An aspartate beside a patch of leucines and valines stands out at this site on small ribosomal subunit protein uS19, the target of a nanobody. All structures and outcomes here are computed predictions, and none has been checked by experiment.

Target sequence: MSRSVSKGPFVDLHLVNKVLSARQNNDKKPIKTWSRRSTILPDFIGLTISVHNGRQHVPVFVTENMVGHKLGEFSHTRTFKGHAGDKKAAGSKR

Starting nanobody: DVQLQASGGGSVQAGGSLRLSCVASQNIPSDNIMGWYRQVPGSQRERVALIVGRETEYAGSVEGRFTISRDNAKNSIYLQMNNLKPEDSAVYYCRAAPGGDYWGQGTQVTVSS

Here is the predicted structure of the unmutated complex.
């Protein structure tokens, strides 16, 4: 069993401050951060956090099921390759 | 709804100490951001201290003099204020955000020279 819970969640406080300011001002603009290691907190739900992946900021819309995960888990370095390899007809109606 | 009750304010001479308490009506998990703010008439509320998990942060004007702490068993946060200055006079508010912004009713701190 990992001992990662002995200290509680890690979060960069400058990110926390940006989140609190955005909520206070009802500011919906994405929040830029390099803090891939920060834990997603309940206060982040409904915000878009643009997380740097080493090359660019990737926008991450935070949902309830992301809480407790690290931001970096959602800021991928790899381009999605889906549609070229999948059956395209199944999902194309609009 | 979460109700927050702030207390512990009062009048004190410069150099003195006060301890503010904020009691929540229900459990607030430690991964929620909680904090203390203050407001002087005619100004916006100023963030004084915050606590989330085991992390704390302070405004520069109070660092080294104020300490925020949490007692999860009592659903409470505290603000220990030492070496108080007349500039610290304000209404102090506690805040919690377990999915929304909840504010206490405020407690007056008055520091006289």
């Amino acid at each position: 069993m990992s001992r990662s819970v002995s200290k509680g969640p890690f979060v960069d406080l400058h990110l926390v401050n940006k989140v609190l300011s955005a909520r206070q001002n009802n500011d919906k603009k994405p929040i830029k951060t390099w803090s891939r290691r920060s834990t997603i907190l309940p206060d982040f739900i409904g915000l878009t956090i643009s997380v740097h992946n080493g090359r660019q900021h990737v926008p991450v819309f935070v949902t309830e099921n992301m809480v407790g995960h690290k931001l970096g888990e959602f800021s991928h370095t790899r381009t999605f390759k889906g549609h070229a390899g999948d059956k395209k007809a199944a999902g194309s109606k609009r | 709804d979460v109700q927050l009750q702030a207390s512990g304010g009062g009048s004190v001479q410069a150099g003195g100490s006060l301890r503010l308490s904020c009691v929540a009506s229900q459990n607030i998990p430690s991964d929620n951001i909680m904090g203390w703010y203050r407001q002087v008439p005619g100004s916006q509320r100023e963030r004084v201290a915050l606590i989330v998990g085991r992390e704390t942060e302070y405004a520069g004007s109070v660092e080294g003099r104020f300490t925020i702490s949490r007692d999860n068993a009592k659903n409470s946060i505290y603000l220990q204020m030492n070496n108080l200055k007349p500039e610290d006079s304000a209404v102090y508010y506690c805040r919690a955000a377990p999915g929304g912004d909840y504010w206490g009713q405020g407690t007056q701190v008055t520091v006289s020279s």

Residues are numbered sequentially along each chain, not by an antibody scheme. Each design makes substitutions in the best nanobody so far, called the incumbent.

Ile33Leu alters a CDR1 residue that rests against target Val16, Leu20, Leu41 and Asp43. Is this a gain, a loss or neutral for predicted binding? A large loss, with no reliable pose. Leucine is just as large and hydrophobic, so the branching of isoleucine probably matters.

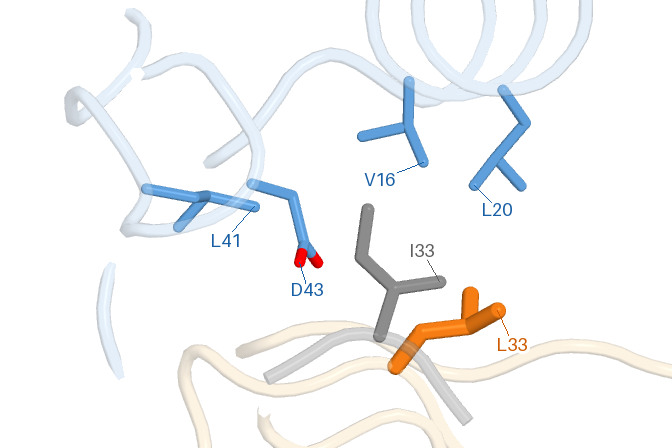
Ile33Leu is shown with the old side chain gray, the new one orange, and target Val16, Leu20, Leu41 and Asp43 blue. These views use one predicted model apiece and draw its polar contacts as dashes; the text follows the consensus of the predictions, so the two can differ.

Asp31Phe replaces a CDR1 contact with target Pro42, and Val52Tyr a CDR2 residue that only grazes target Val11, Leu13 and Leu41. Is the pair neutral for modelled binding? No, it is beneficial, and this design becomes the incumbent. Phe31 lies against target Gly8 and Pro9, and Tyr52 against target Val11, Leu13 and Val16. The pose shifts: among other changes, binder Leu50 reaches target Leu20, while binder Glu57 loses its hydrogen bond to target Asn17. The rings plausibly cover more nonpolar surface, though neither can be credited alone.

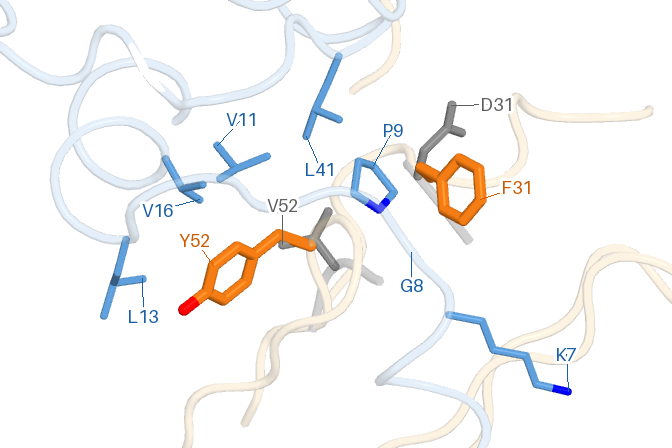
Asp31Phe and Val52Tyr appear with target Gly8, Pro9, Val11, Leu13 and Val16.

Tyr52Leu removes the new ring on target Val11, Leu13 and Val16, while Arg54Ser shortens a CDR2 residue lying along target Gly8, Pro9 and Phe10. Do they hurt predicted binding? Yes, badly. No convincing complex emerges, perhaps because both replacements offer less surface.

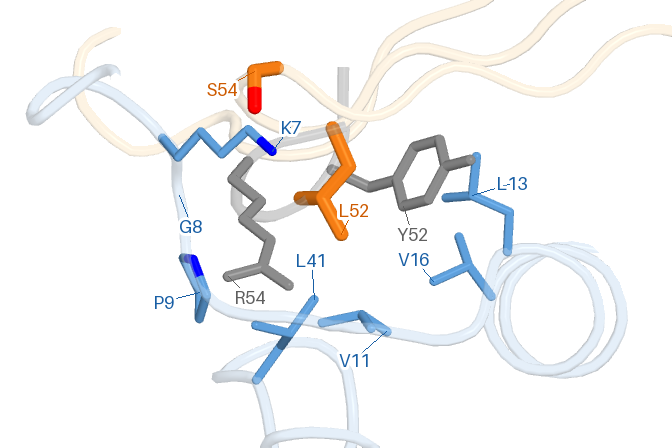
Tyr52Leu and Arg54Ser appear with target Gly8, Pro9, Val11 and Leu13.

Glu55Arg reverses a CDR2 charge at the fringe of target Phe10 and Val11. If the binder carried it, would computed binding get stronger? No, it would weaken sharply, leaving the pose uncertain. The glutamate's faint contacts do not explain this.

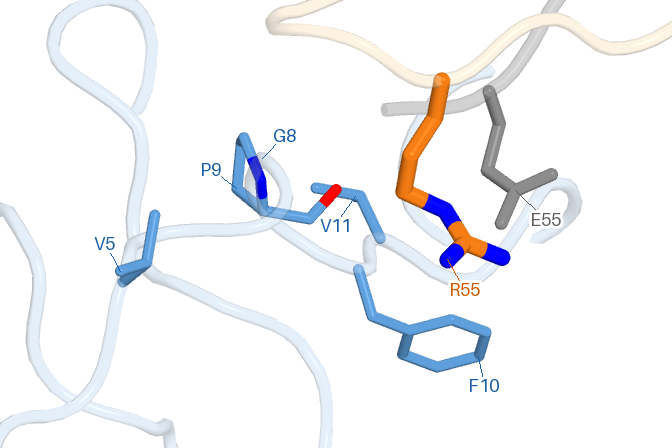
Glu55Arg is drawn with target Pro9, Phe10 and Val11.

Phe31Asp removes the ring on target Gly8 and Pro9, and Leu50Asn changes the CDR2 contact with target Leu20. Does predicted binding drop? Yes, steeply. Both put polar groups where nonpolar ones pack, so either could be responsible.

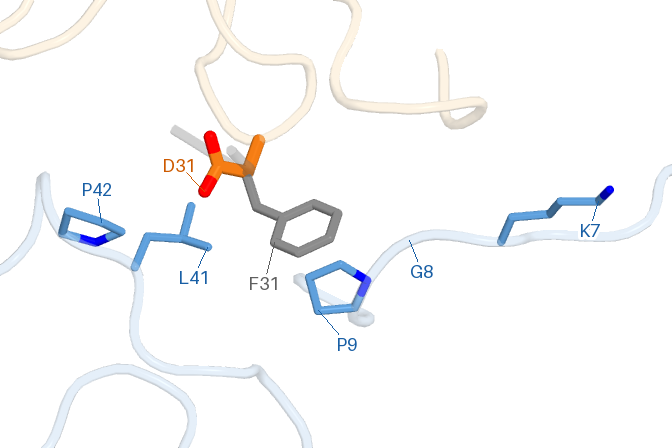
Phe31Asp appears with target Gly8, Pro9 and Pro42.

Arg54Ser, at the contact with target Gly8 through Phe10, now accompanies Glu57Leu, at a CDR2 position touching target Leu13. Is the modelled effect on binding a gain, a loss or neutral? A large loss. Serine could in principle keep the backbone hydrogen bond between binder Arg54 and target Pro9, so lost side-chain packing or the change at 57 may be the cause.

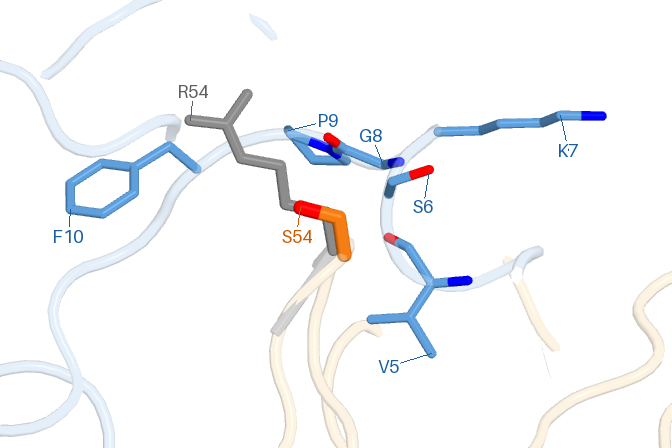
Arg54Ser is overlaid on the incumbent's pose, with target Gly8, Pro9 and Phe10.

Gly53Asn adds a side chain where CDR2 skims target Pro9 and Leu41. Is it neutral for predicted binding? No, it is highly detrimental. The loop may need a backbone shape that glycine adopts most easily, or simply lack room.

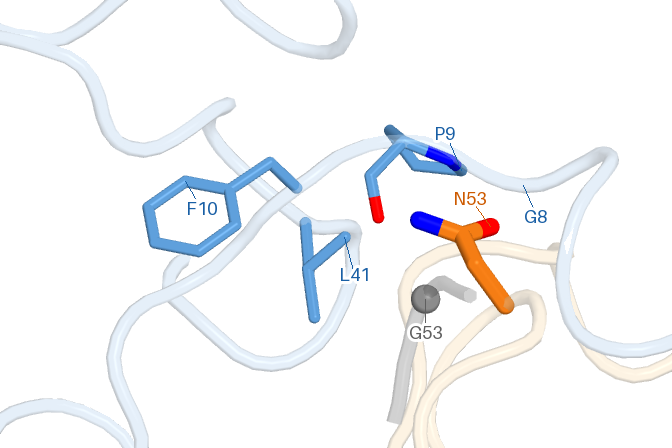
Gly53Asn is overlaid on the incumbent's pose, with target Pro9 and Leu41.

Tyr52Asn puts a small amide in place of the ring covering target Val11, Leu13 and Val16. Does it hurt computed binding? Yes, severely, and the binder can no longer be placed with confidence. This single substitution suggests that the tyrosine's broad nonpolar face is important.

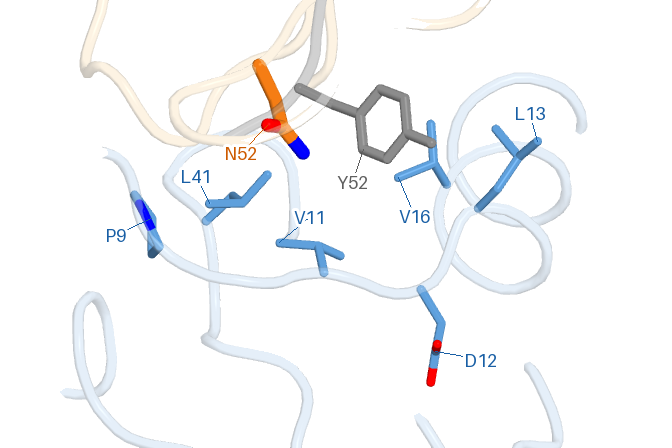
Tyr52Asn is overlaid on the incumbent's pose, with target Val11, Leu13 and Val16.

Phe31Met changes the contact with target Gly8 and Pro9, and Arg95Phe a CDR3 residue leaning on target Leu20. With both, would predicted binding get stronger? No, it would weaken greatly. Hydrophobicity alone is apparently insufficient, although the two effects cannot be separated.

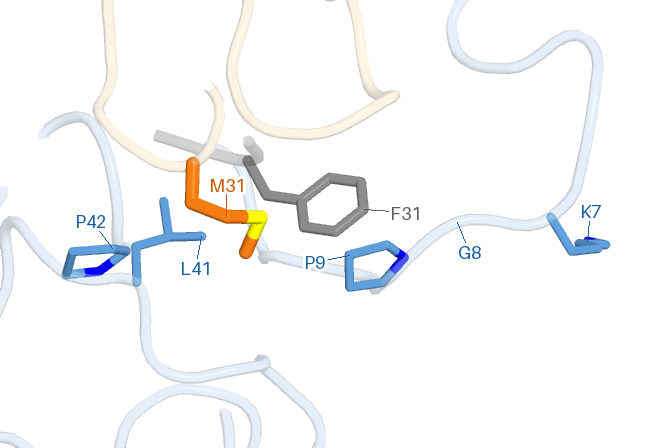
Phe31Met is drawn with target Gly8, Pro9 and Pro42.

Ile33Val trims the side chain among target Val16, Leu20, Leu41 and Asp43, while Arg54Glu reverses the charge beside target Gly8 through Phe10. Does modelled binding drop? Yes, by a wide margin. Shorter side chains may loosen both patches, and the new charge may also contribute.

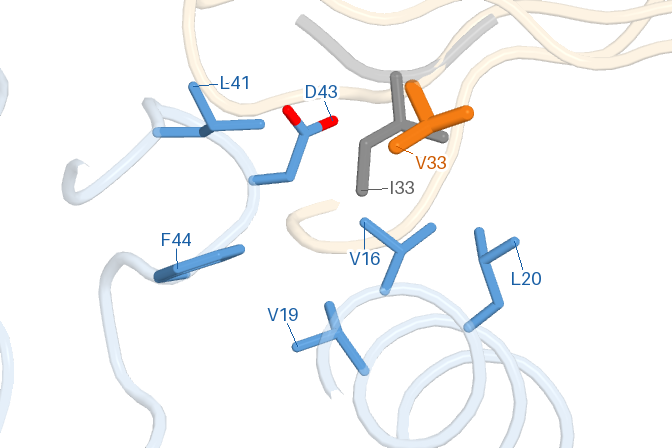
Ile33Val is overlaid on the incumbent's pose, with target Val16, Leu20, Leu41 and Asp43.

Gly53Tyr introduces a ring where glycine lightly brushes target Pro9 and Leu41. Is that a gain, a loss or neutral for expected binding? A large loss. Since an amide and an aromatic ring both fail here, space or backbone geometry is a likelier constraint than polarity.

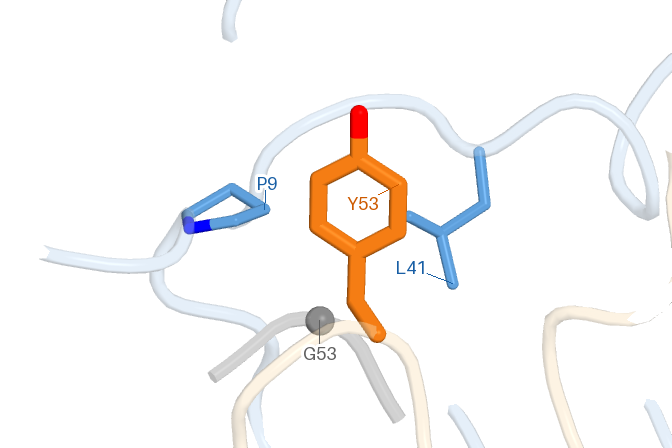
Gly53Tyr appears with target Pro9 and Leu41.

Ala97Ile enlarges a CDR3 residue that scarcely reaches target Leu20, Arg23 and Asp43. Is it neutral for predicted binding? No, it is beneficial, and it joins the incumbent. Ile97 packs against all three and makes a backbone hydrogen bond to target Arg23, probably filling space that alanine leaves open. Binder Asn32 gains contact with target Leu41 and a backbone hydrogen bond to target Asp43. Meanwhile, binder Pro29 lets go of target Pro42, and binder Phe31 of target Gly8 and Pro9.

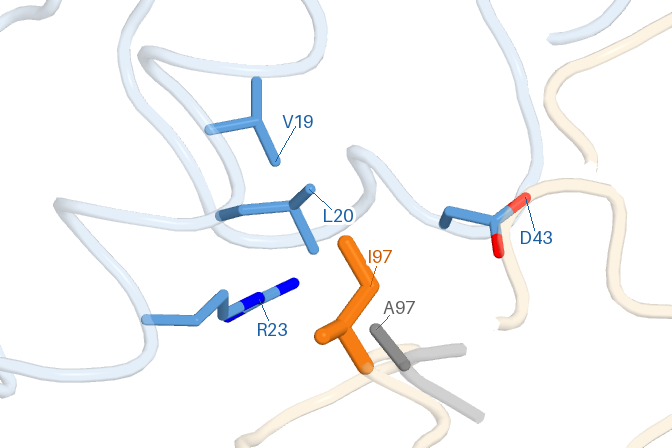
Ala97Ile is drawn with target Val19, Leu20, Arg23 and Asp43.

Ile33Met alters the residue nestled among target Val16, Leu20, Leu41, Asp43 and now Phe44, while Tyr52Trp enlarges the ring on target Val11, Leu13 and Val16. Do they hurt modelled binding? Yes, greatly. Both remain largely nonpolar, which points to a shape mismatch at one or both positions.

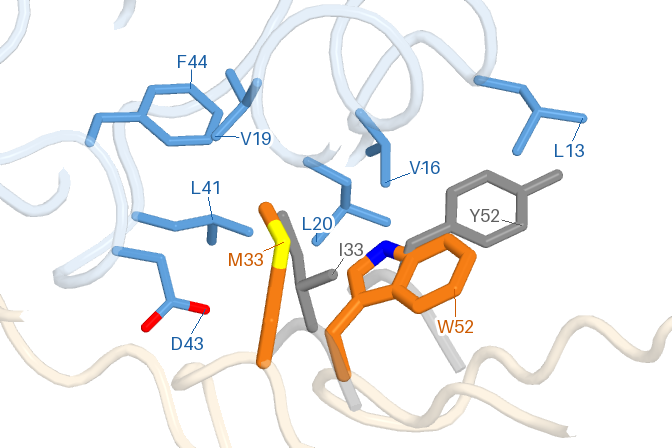
Ile33Met and Tyr52Trp appear with target Leu13, Val16, Leu20, Leu41 and Phe44.

Tyr52His keeps a ring beside target Val11, Leu13 and Val16, and Arg54Lys keeps a positive charge along target Lys7 through Phe10. If the binder carried both, would computed binding strengthen? No, it would become far weaker. Histidine is smaller and more polar, and lysine lacks arginine's flat guanidinium group, so either may pack less well.

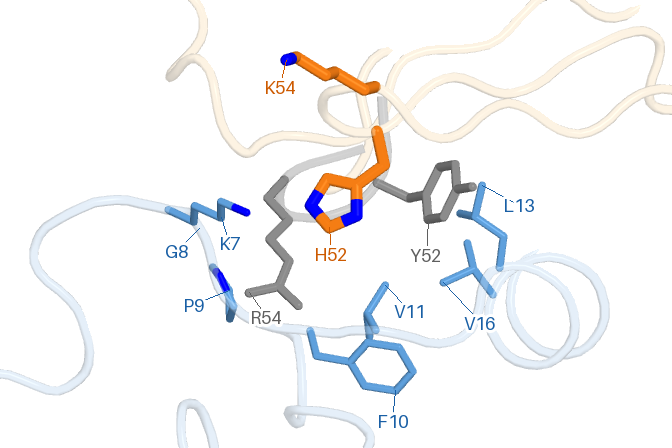
Tyr52His and Arg54Lys appear with target Pro9, Phe10, Val11 and Leu13.

Asn32His changes the CDR1 residue touching target Leu41 and hydrogen-bonded to target Asp43, while Glu55Arg replaces a residue now without a consistent contact. Does predicted binding drop? No, it climbs, and both substitutions enter the incumbent. His32 keeps the backbone hydrogen bond and touches target Pro9, Leu41 and Pro42, while Arg55 meets target Phe10. This wider packing may explain the gain. Glu55Arg alone fares badly in an earlier incumbent, so its effect seems to depend on context, perhaps binder His32 or Ile97.

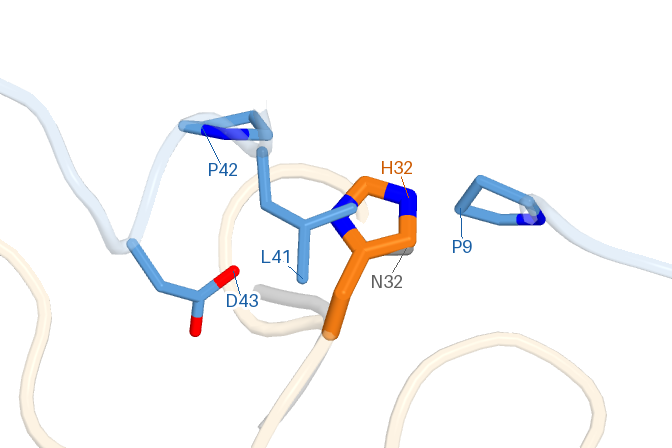
Asn32His is drawn with target Pro9, Leu41, Pro42 and Asp43.

His32Arg replaces the ring against target Pro9, Leu41 and Pro42, and Gly99Asn a CDR3 glycine just within reach of target Arg23. Is this a gain, a loss or neutral for modelled binding? A large loss. A long, charged side chain may suit that nonpolar surface poorly, or CDR3 may need its glycine.

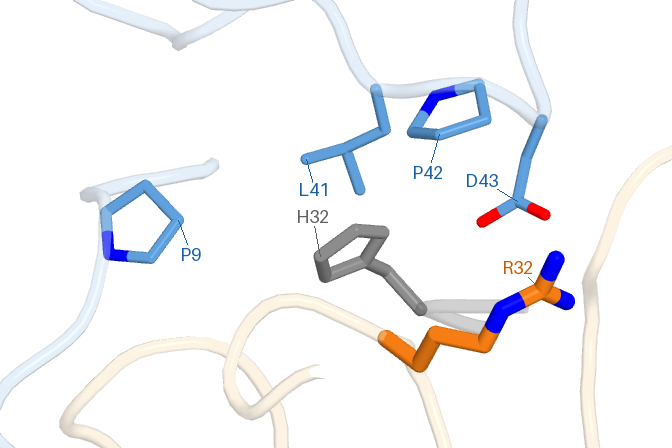
His32Arg appears with target Pro9, Leu41, Pro42 and Asp43.

Ile33Arg puts a charge among target Val16, Leu20, Leu41, Asp43 and Phe44, while Gly100Gln changes another CDR3 glycine grazing target Arg23. Is the pair neutral for predicted binding? No, it is strongly detrimental. Burying a charge probably costs more than pairing with target Asp43 could repay, though the glutamine may share the blame.

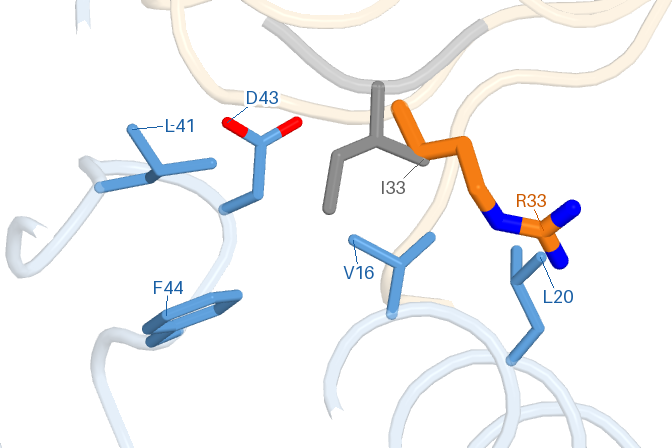
Ile33Arg is overlaid on the incumbent's pose, with target Val16, Leu20, Leu41, Asp43 and Phe44.

Ser30Met lengthens a CDR1 residue at the edge of target Pro42 and Asp43, and Tyr52Leu removes the ring on target Val11, Leu13 and Val16. Do they hurt computed binding? Yes, heavily. Both designs containing Leu52 lack a dependable pose, consistent with a need for tyrosine, although neither isolates that substitution.

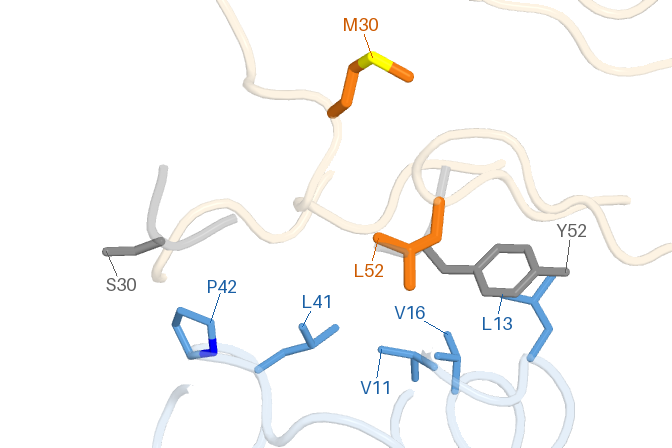
Ser30Met and Tyr52Leu appear with target Val11, Leu13, Val16 and Pro42.

The best design carries Asp31Phe, Asn32His, Val52Tyr, Glu55Arg and Ala97Ile. It has a confidently modelled interface and is predicted to bind far better than the starting nanobody.

Final sequence: DVQLQASGGGSVQAGGSLRLSCVASQNIPSFHIMGWYRQVPGSQRERVALIYGRRTEYAGSVEGRFTISRDNAKNSIYLQMNNLKPEDSAVYYCRAIPGGDYWGQGTQVTVSS

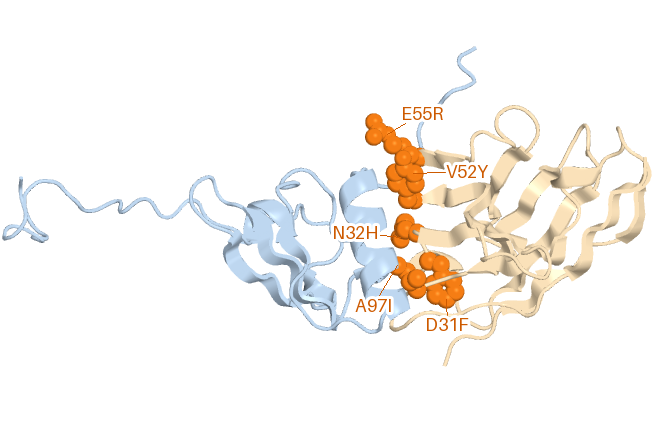
The whole final complex shows the target in pale blue, the binder in pale orange, and side chains that differ from the start as orange spheres.

The predictions favor a binder that covers this target's nonpolar patch with closely fitting shapes. Binder Ile33 sits among target Val16, Leu20, Leu41 and Phe44, and binder Tyr52 covers target Val11, Leu13 and Val16. Binder Leu50, Arg95 and Ile97 gather around target Leu20, with the isoleucine also reaching target Arg23. A compact histidine at binder position 32 meets the target's prolines, and the long Arg54 follows the target loop from Lys7 to Phe10. Backbone hydrogen bonds link binder positions 32 and 33 to target Asp43, 54 to target Pro9, and 97 to target Arg23.

The clearest things to avoid in the binder are altered branching at 33, a small polar residue at 52, and replacing Gly53. Paired substitutions also argue, less directly, against other replacements of Ile33, Tyr52 or Arg54, even conservative ones. Arginine at 55 appears in a favored design only alongside His32 and Ile97.